# Fitting a minibinder to an FeS cluster biogenesis domain-containing protein

An exposed phenylalanine rises from a strand of our target, an FeS cluster biogenesis domain-containing protein, and the side chains of a 93-residue minibinder gather around its ring. All structures and binding outcomes here are computer predictions, not measurements.

The target sequence: MKDSNIPITISKRAYDFIKKHGGTVSISLFHGNSSCCTGGITELILSYKAPFDRNKFQKIQHNEIELLIEPNLPLKDTGLKIDLSTFGWIKQLQATGLERF

The starting binder: SLERRFDRFFRRAERRLRRFLRRYGVTFRILEVFRQPDPAEGPGMLYLVLVIRATHRGRTAPIRFLFTLDGDEVPMRFFNRESARRFKRLLAQ

A model of the two together, with the target as the first chain:
């Protein structure tokens, strides 16, 4: 069986932030189609809640945190990168690594 | 009905966004609305993305905000890093 060997990079700030928020995060694809423009919006979305259909997600334990990753994400060869973005007082987890065309 | 829930969700999201932006003297116009099932919530729960044209001191920028529905709350965040950067630049002059 070929297990997913997705390269995963998590910054220390993101790791600590995830632990503070319960230690579990799911990563999924948001793909919004636009009727008024050519193309849509596509982004990786993190949630602190386990997905409703969690059995279909890939479960990866990373030290003290658990990642639930939607299968078949179109990622670059460098894989999934999770970081903590700040804007003044706002801290927000961000996932990057989507293959863009 | 599901549409009534969505209308309520949308109105709450818009109010939340307007309150947030008012603190910075930013007005806005909604350009597009996207919705998609939230995998963390049960059936009928949605992610909502508002694409806005934000205006500050005569300058404008397209910014995207993501909203989720969490009980009685409507958490808001920038859709991605680019949206956060655009907002920061819009405020900076």
């Amino acid at each position: 069986m070929k297990d997913s060997n997705i390269p995963i990079t998590i910054s220390k700030r993101a790791y600590d932030f995830i632990k503070k928020h319960g230690g579990t995060v799911s990563i999924s694809l948001f793909h919004g189609n636009s009727s008024c423009c050519t193309g849509g919006i596509t982004e990786l979305i993190l949630s602190y809640k386990a997905p409703f259909d969690r059995n279909k997600f890939q479960k990866i334990q990373h030290n003290e945190i658990e990642l639930l990753i939607e299968p078949n994400l179109p990622l670059k060869d460098t894989g999934l990168k999770i970081d903590l973005s700040t804007f003044g007082w706002i801290k927000q987890l961000q996932a990057t690594g989507l293959e863009r065309f | 009905s599901l549409e009534r829930r969505f209308d309520r969700f949308f109105r709450r999201a818009e109010r939340r966004l307007r309150r947030f932006l008012r603190r910075y003297g930013v007005t806005f116009r909604i350009l597009e609305v996207f919705r998609q099932p939230d995998p963390a919530e049960g059936p009928g729960m949605l992610y909502l993305v508002l694409v806005i044209r934000a205006t500050h001191r005569g300058r404008t920028a397209p910014i995207r905000f993501l909203f989720t529905l969490d009980g009685d709350e409507v958490p808001m965040r920038f859709f991605n890093r680019e949206s956060a950067r655009r907002f920061k630049r819009l405020l900076a002059q």

That ring is target Phe30, which forms a nonpolar patch with Ile41 and Ile45. The binder's sheet covers this patch, one of its loops meets the target loop around Phe52, and its helices reach target Phe87, Trp89 and Ile90. Each candidate makes replacements in the parent sequence, the best binder so far, and is compared with it.

1. How do p.Asp38Arg and p.Tyr47Trp together change binding? They boost predicted binding. In the binder's loop, Asp38 has no lasting partner, whereas Arg38 forms a salt bridge with target Glu70 and hydrogen bonds to target Ser28 and the Leu29 backbone. On the second strand, Trp47 keeps tyrosine's contacts with target Phe30 and Ile45 and extends to Ser28. Either replacement could be responsible, and both enter the parent sequence.

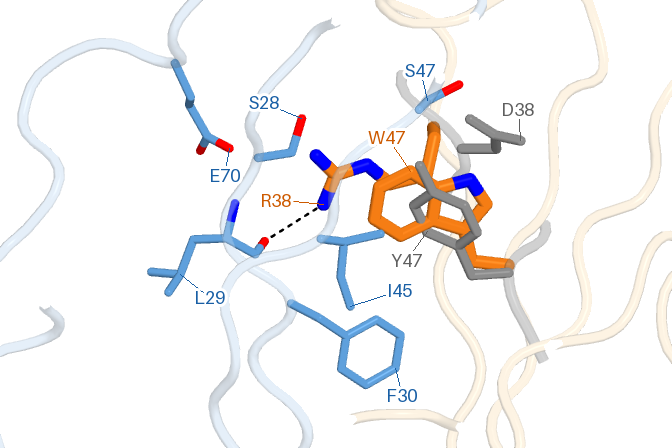
Replacements p.Asp38Arg and p.Tyr47Trp, with old side chains gray, new ones orange, and target residues including Ser28, Phe30 and Glu70 blue. Each close-up shows one of several predicted models, with close polar atoms joined by dashes; only those that persist from model to model count as bonds in the text.

2. What is the net effect of p.Leu66Val? A large loss in predicted binding. Leu66, on the binder's third strand, rests against target Ile45, which the shorter valine only grazes. Some hydrogen bonds from the binder's loop also disappear. Leucine stays, its extra reach apparently valuable on this nonpolar surface.

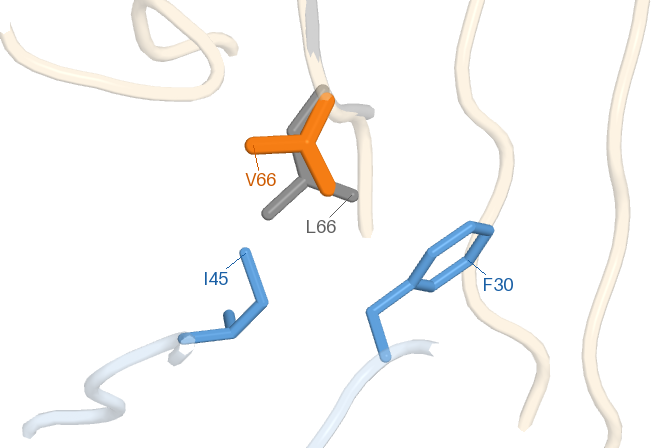
Replacement p.Leu66Val beside target Phe30 and Ile45.

3. What verdict does p.Ala40Asp earn? Unfavourable: modelled binding goes down. Binder Ala40 makes backbone hydrogen bonds with target Phe52 and Asp53 and touches Lys56 and Phe57. Aspartate picks up target Pro51 but loses Asp53 and Lys56. A larger, negative side chain may fit poorly near target Asp53, and alanine remains.

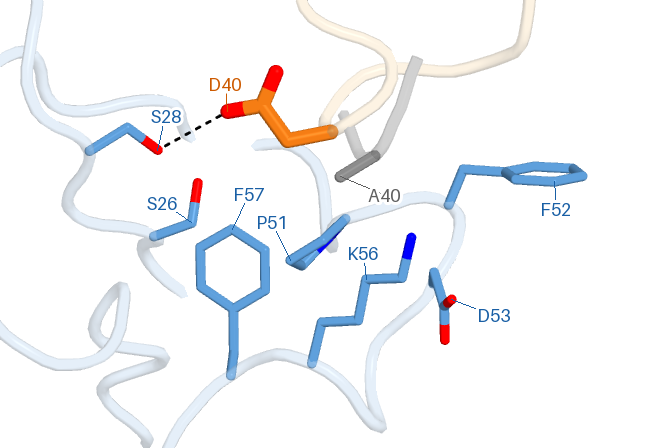
Replacement p.Ala40Asp with target Phe52, Asp53, Lys56 and Phe57.

4. What does p.Ala84Gln do to binding? It strengthens it, by prediction. Ala84, in the binder's second helix, makes no consistent contact. Glutamine hydrogen bonds to target Ser85 and the Thr86 backbone and lies against target Phe87. Its longer, polar side chain seems to span a gap that alanine cannot, and it is carried forward.

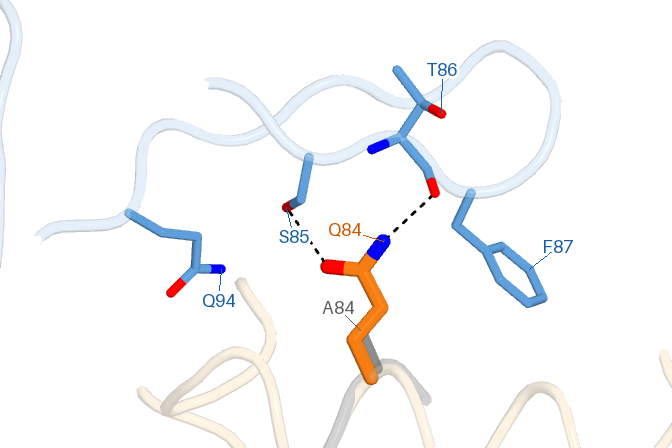
Replacement p.Ala84Gln near target Ser85, Thr86 and Phe87.

5. Where does binding end up with p.Arg38His and p.Glu41Trp? At a predicted net loss. His38 gives up arginine's links to target Glu70 and Leu29. Further along the binder's loop, Trp41 trades glutamate's contacts with target Ser28, Phe52 and Phe57 for packing against Ser47. Both plausibly loosen the loop, and neither is kept.

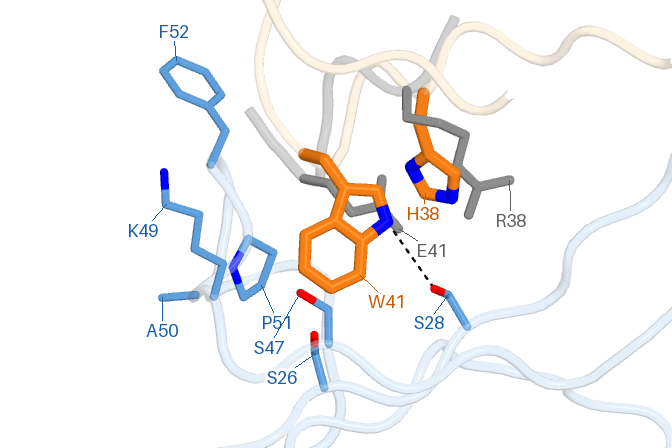
Replacements p.Arg38His and p.Glu41Trp with target Ser28, Ser47 and Phe52.

6. How should we judge p.Arg23Gln, p.Gln36Thr, p.Pro43Met and p.Arg77Met together? Very unfavourably: computed binding falls steeply. On the binder's first strand, the shorter Thr36 loses glutamine's hold on target Phe30 and the His31 backbone. Met43 bonds to the target Phe52 backbone, while binder Ala40 loses its backbone pairing. Met77 still touches target Gln92, and binder position 23 stays unengaged. Blame cannot be assigned singly, and the set is dropped.

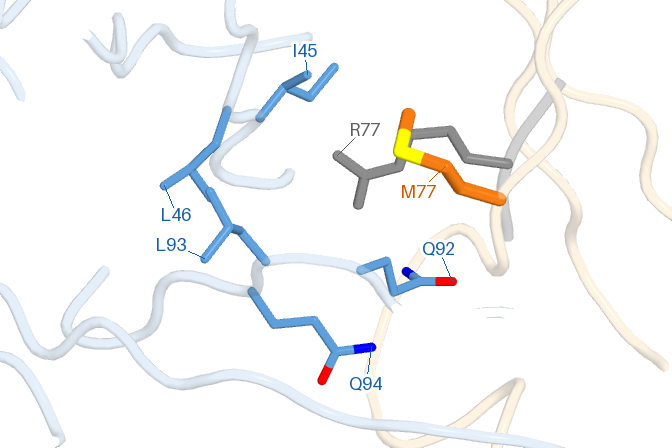
Replacement p.Arg77Met near target Leu46 and Gln92.

7. How does binding respond to p.Glu32Phe, p.Arg38Tyr, p.Gly42Met and p.Asn80Ser? It erodes sharply in the prediction. Binder Phe32 touches target Cys36 in place of a hydrogen bond to Ser34, and Tyr38 bonds to target Ser26 instead of Leu29 and Glu70. Ser80 loses asparagine's hydrogen bond to target Glu43, while Met42 merely brushes the target's loop. The lost polar links probably add up, and the parent sequence stands.

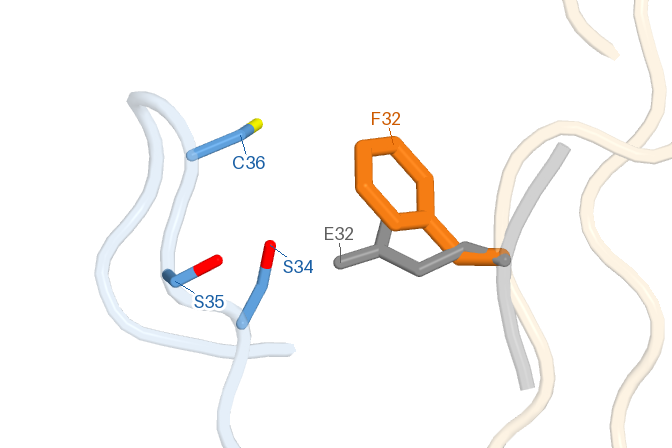
Replacement p.Glu32Phe beside target Ser34, Ser35 and Cys36.

8. What is the net result of p.Arg38Met with p.Phe87Leu? A heavy loss in modelled binding. Methionine is long but uncharged, and keeps none of arginine's bonds to target Glu70 and Leu29. In the binder's second helix, Leu87 meets target Phe87 just as phenylalanine does. The contacts point toward position 38, though the pair cannot prove it, and this candidate is set aside.

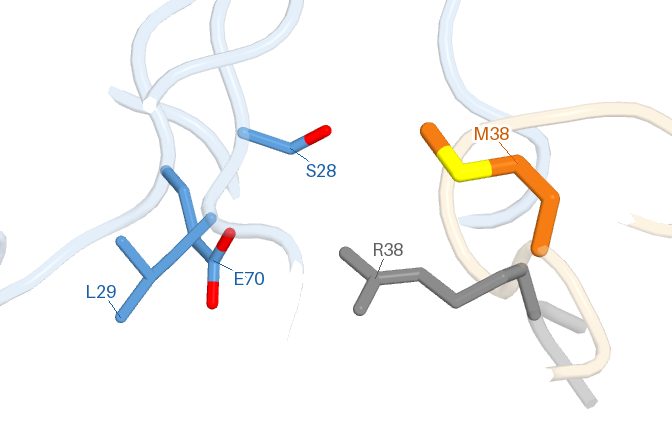
Replacement p.Arg38Met with target Ser28, Leu29 and Glu70.

9. What is the verdict on p.Leu66Tyr plus p.Phe78Arg? Strongly unfavourable: expected binding drops a long way. In the parent sequence, Leu66 covers target Ile45, and Phe78 touches target Phe87 while its backbone bonds to target Gln92. The candidate cannot be placed reliably on the target, so there are no new contacts to explain the result. Neither replacement is retained.

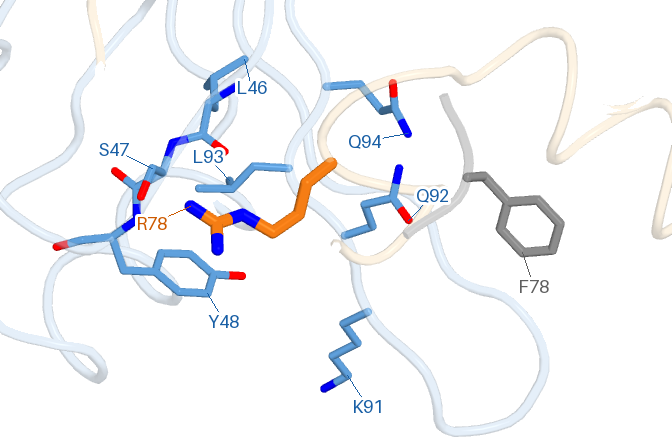
Replacement p.Phe78Arg, overlaid on the parent's pose, near target Leu46, Tyr48 and Gln92.

10. How do p.Phe34Tyr, p.Gln36Gly, p.Val49Leu and p.Lys88Glu alter binding? They are predicted to weaken it greatly. Binder Tyr34 keeps target Ser34 and Ile41 but loses Phe30, Gly32 and Asn33, and Gly36 has no side chain to offer target Phe30. Leu49 preserves valine's contacts, Glu88 loses a hydrogen bond to target Thr86, and binder Arg38 loses its salt bridge. Thinner coverage of target Phe30 may contribute, and the parent sequence is unchanged.

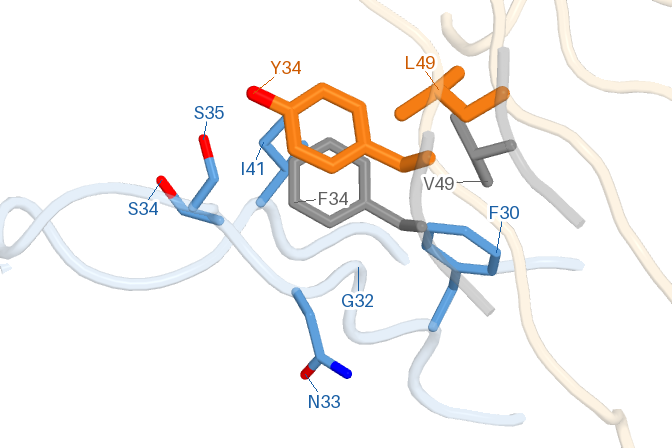
Replacements p.Phe34Tyr and p.Val49Leu around target Phe30, Ser34 and Ile41.

11. What do p.Pro75Asp and p.Phe87Leu add up to? A net gain in predicted binding. Position 75, on the binder's fourth strand, has no stable target contact either way, and Leu87 keeps the packing against target Phe87, so the contacts do not explain the gain. Both join the parent sequence, which makes p.Arg38Met the likelier culprit in candidate 8.

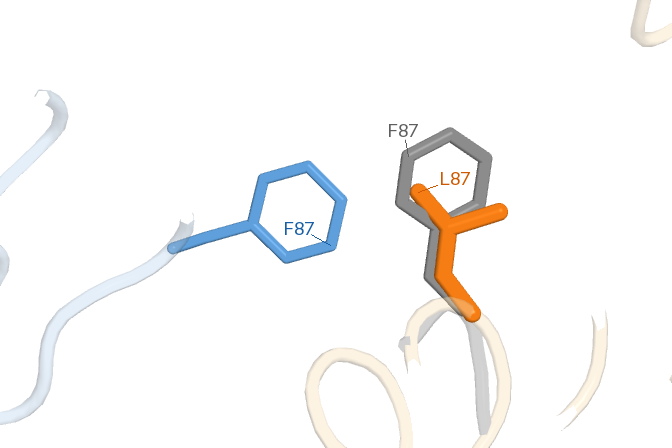
The binder's p.Phe87Leu beside the target's own Phe87.

12. How do p.Phe34His, p.Gln36Gly, p.Glu41Gln and p.Gln84Leu rate? Very poorly: modelled binding plunges. Binder His34 retains only target Asn33 from phenylalanine's broad footprint, and Gly36 lets go of target Phe30 and His31. Gln41 keeps just its backbone bond to target Phe52, while Leu84 touches target Phe87 without glutamine's hydrogen bonds. With losses so widespread, no single cause stands out, and the set is discarded.

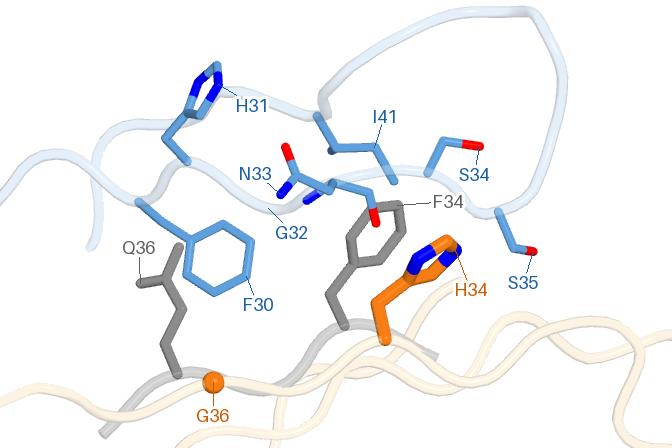
Replacements p.Phe34His and p.Gln36Gly with target Phe30, His31, Asn33 and Ile41.

13. How does p.Lys88Glu alone affect binding? It leaves predicted binding about as it is. In the binder's second helix, glutamate loses lysine's hydrogen bond to the target Thr86 backbone but still leans on target Phe87. That packing seems to tolerate either charge. Lysine stays.

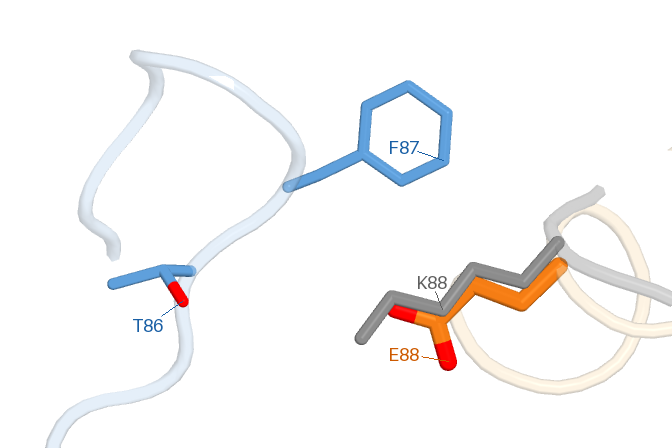
Replacement p.Lys88Glu next to target Thr86 and Phe87.

14. What is the overall effect of p.Arg23Ile with p.Gly42Leu? A net loss in computed binding. Both add packing where there is little or none: Ile23, in the binder's first helix, meets target Trp89, and Leu42 meets target Lys49 and Pro51. However, binder Ala40 loses target Phe57, and Glu41 loses its bond to target Ser28. The loop may need glycine's flexibility, although neither replacement is isolated. Both are left behind.

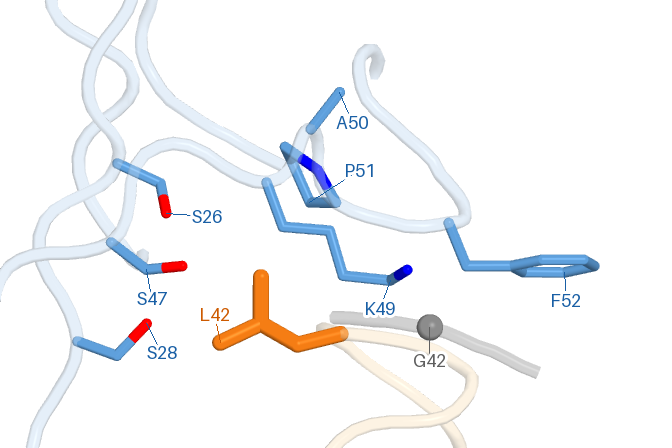
Replacement p.Gly42Leu near target Lys49, Pro51 and Phe52.

15. What verdict goes to p.Arg38Asp? Unfavourable: predicted binding declines. Restoring the starting aspartate removes the salt bridge to target Glu70 and the bond to the Leu29 backbone, and binder Ala40 loses its backbone pairing. Because Trp47 is still present, this isolates a contribution from arginine, probably through its reach and positive charge. Arg38 remains.

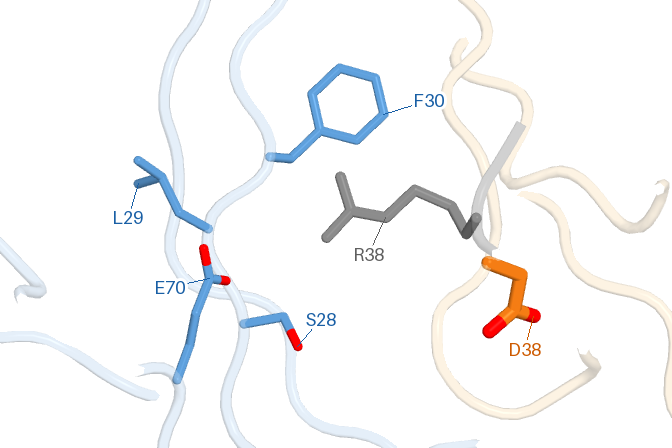
Replacement p.Arg38Asp with target Ser28, Leu29 and Glu70.

16. What happens to binding with p.Pro62Glu? It is expected to stay much the same. Neither proline nor glutamate engages the target from this spot on the binder's third strand, which fits the flat result. The parent sequence is unchanged.

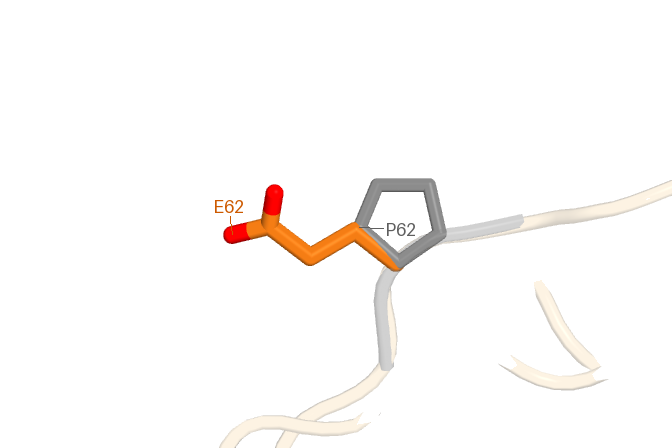
Replacement p.Pro62Glu, with no target residue near enough to draw.

17. Where do p.Val49Met, p.Pro62Glu, p.Met76Ile and p.Arg77Lys leave binding? With a predicted net gain. On the binder's fourth strand, Ile76 nestles against target Trp89 and Ile90, which Met76 does not hold. Met49 keeps target Phe30 and Ile41, Lys77 keeps target Leu46 and Gln92, and Glu62 remains unengaged. Binder Phe20, Leu66 and Phe78 also gain nonpolar contacts. Broader hydrophobic packing is a plausible explanation, but the credit belongs to the group, and all four are adopted.

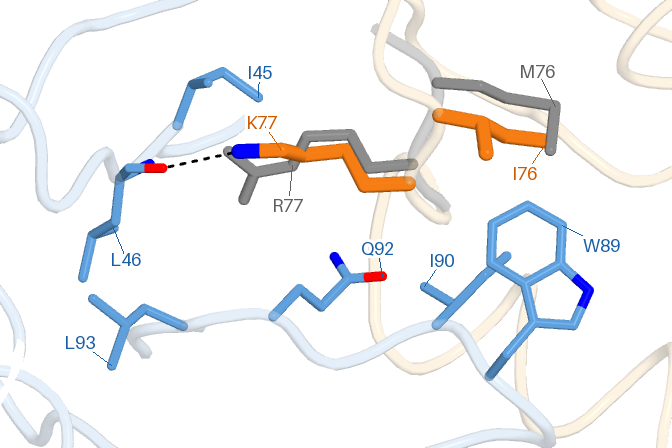
Replacements p.Met76Ile and p.Arg77Lys with target Leu46, Trp89, Ile90 and Gln92.

18. How should we rate p.Lys77Arg with p.Lys88Glu? Neutral: modelled binding is essentially flat. Arg77 keeps the hydrogen bond to the target Leu46 backbone but loses Gln92, and Glu88 still touches target Phe87. Binder Ile76 and Phe78 slip off target Ile90, perhaps offset by a new backbone bond from binder Arg81 to target Gln94. Both lysines stay.

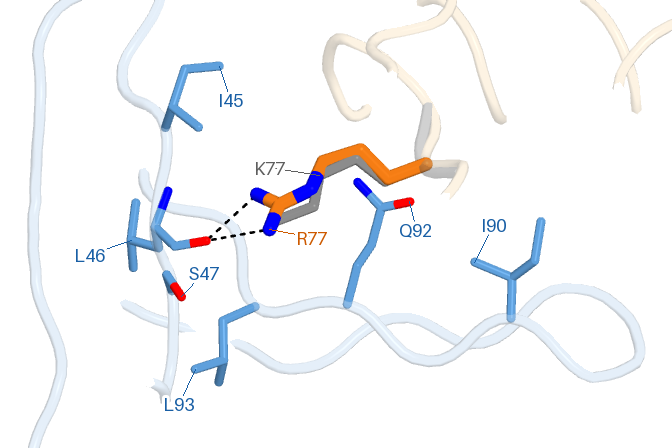
Replacement p.Lys77Arg near target Leu46, Ile90 and Gln92.

19. How does p.Leu66Tyr change binding on its own? It erodes predicted binding. Binder Leu66 now touches both target Phe30 and Ile45, whereas tyrosine keeps only Ile45, and binder Lys77 loses its bond to target Leu46. Taken with the valine result, this suggests a space suited to leucine's size and shape, and leucine is retained.

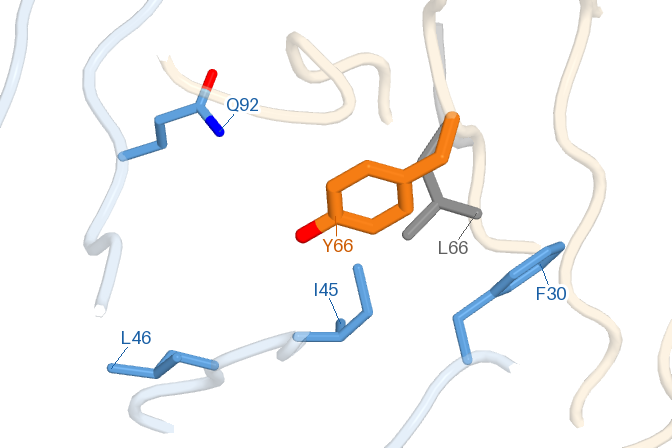
Replacement p.Leu66Tyr beside target Phe30, Ile45 and Leu46.

The best design overall is candidate 17, with a confidently modelled interface and far better predicted binding than the start. It carries p.Asp38Arg, p.Tyr47Trp, p.Val49Met, p.Pro62Glu, p.Pro75Asp, p.Met76Ile, p.Arg77Lys, p.Ala84Gln and p.Phe87Leu.

Its sequence: SLERRFDRFFRRAERRLRRFLRRYGVTFRILEVFRQPRPAEGPGMLWLMLVIRATHRGRTAEIRFLFTLDGDEVDIKFFNRESQRRLKRLLAQ

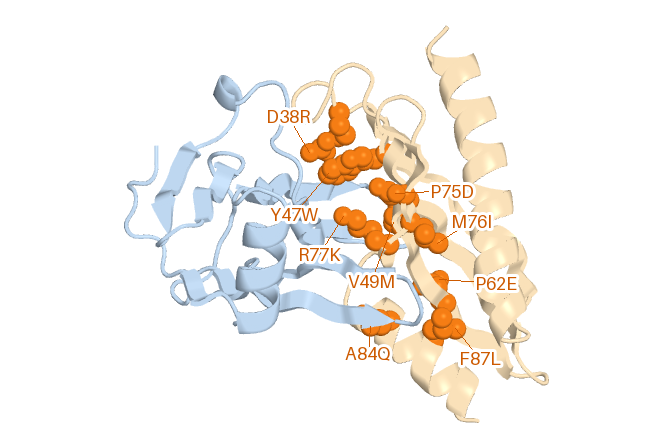
The final complex, with the target pale blue, the binder pale orange, and side chains that differ from the start as orange spheres.

What does this target want from a binder? The predictions favour a close-fitting nonpolar cover for target Phe30, Ile41 and Ile45, supplied here by binder Phe34, Trp47, Met49, Leu66 and Phe79, with Gln36 adding a hydrogen bond to the target backbone. The evidence is clearest for leucine at 66, where both valine and tyrosine do worse.

In the binder's loop, they favour arginine at 38, facing target Glu70, and a small alanine at 40, whose backbone pairs with the target's. Around target Phe87, Trp89 and Ile90, the preferred design offers hydrophobic side chains at binder positions 20, 76, 78 and 87, plus a glutamine at 84 that reaches target Ser85 and Thr86.

The predictions argue against removing the positive charge at binder position 38 or placing aspartate at 40. Shortening Gln36, making Phe34 more polar and enlarging Gly42 also look risky, though these appear only in combinations. Binder positions 62 and 88 are more forgiving, each accepting glutamate with little change in predicted binding.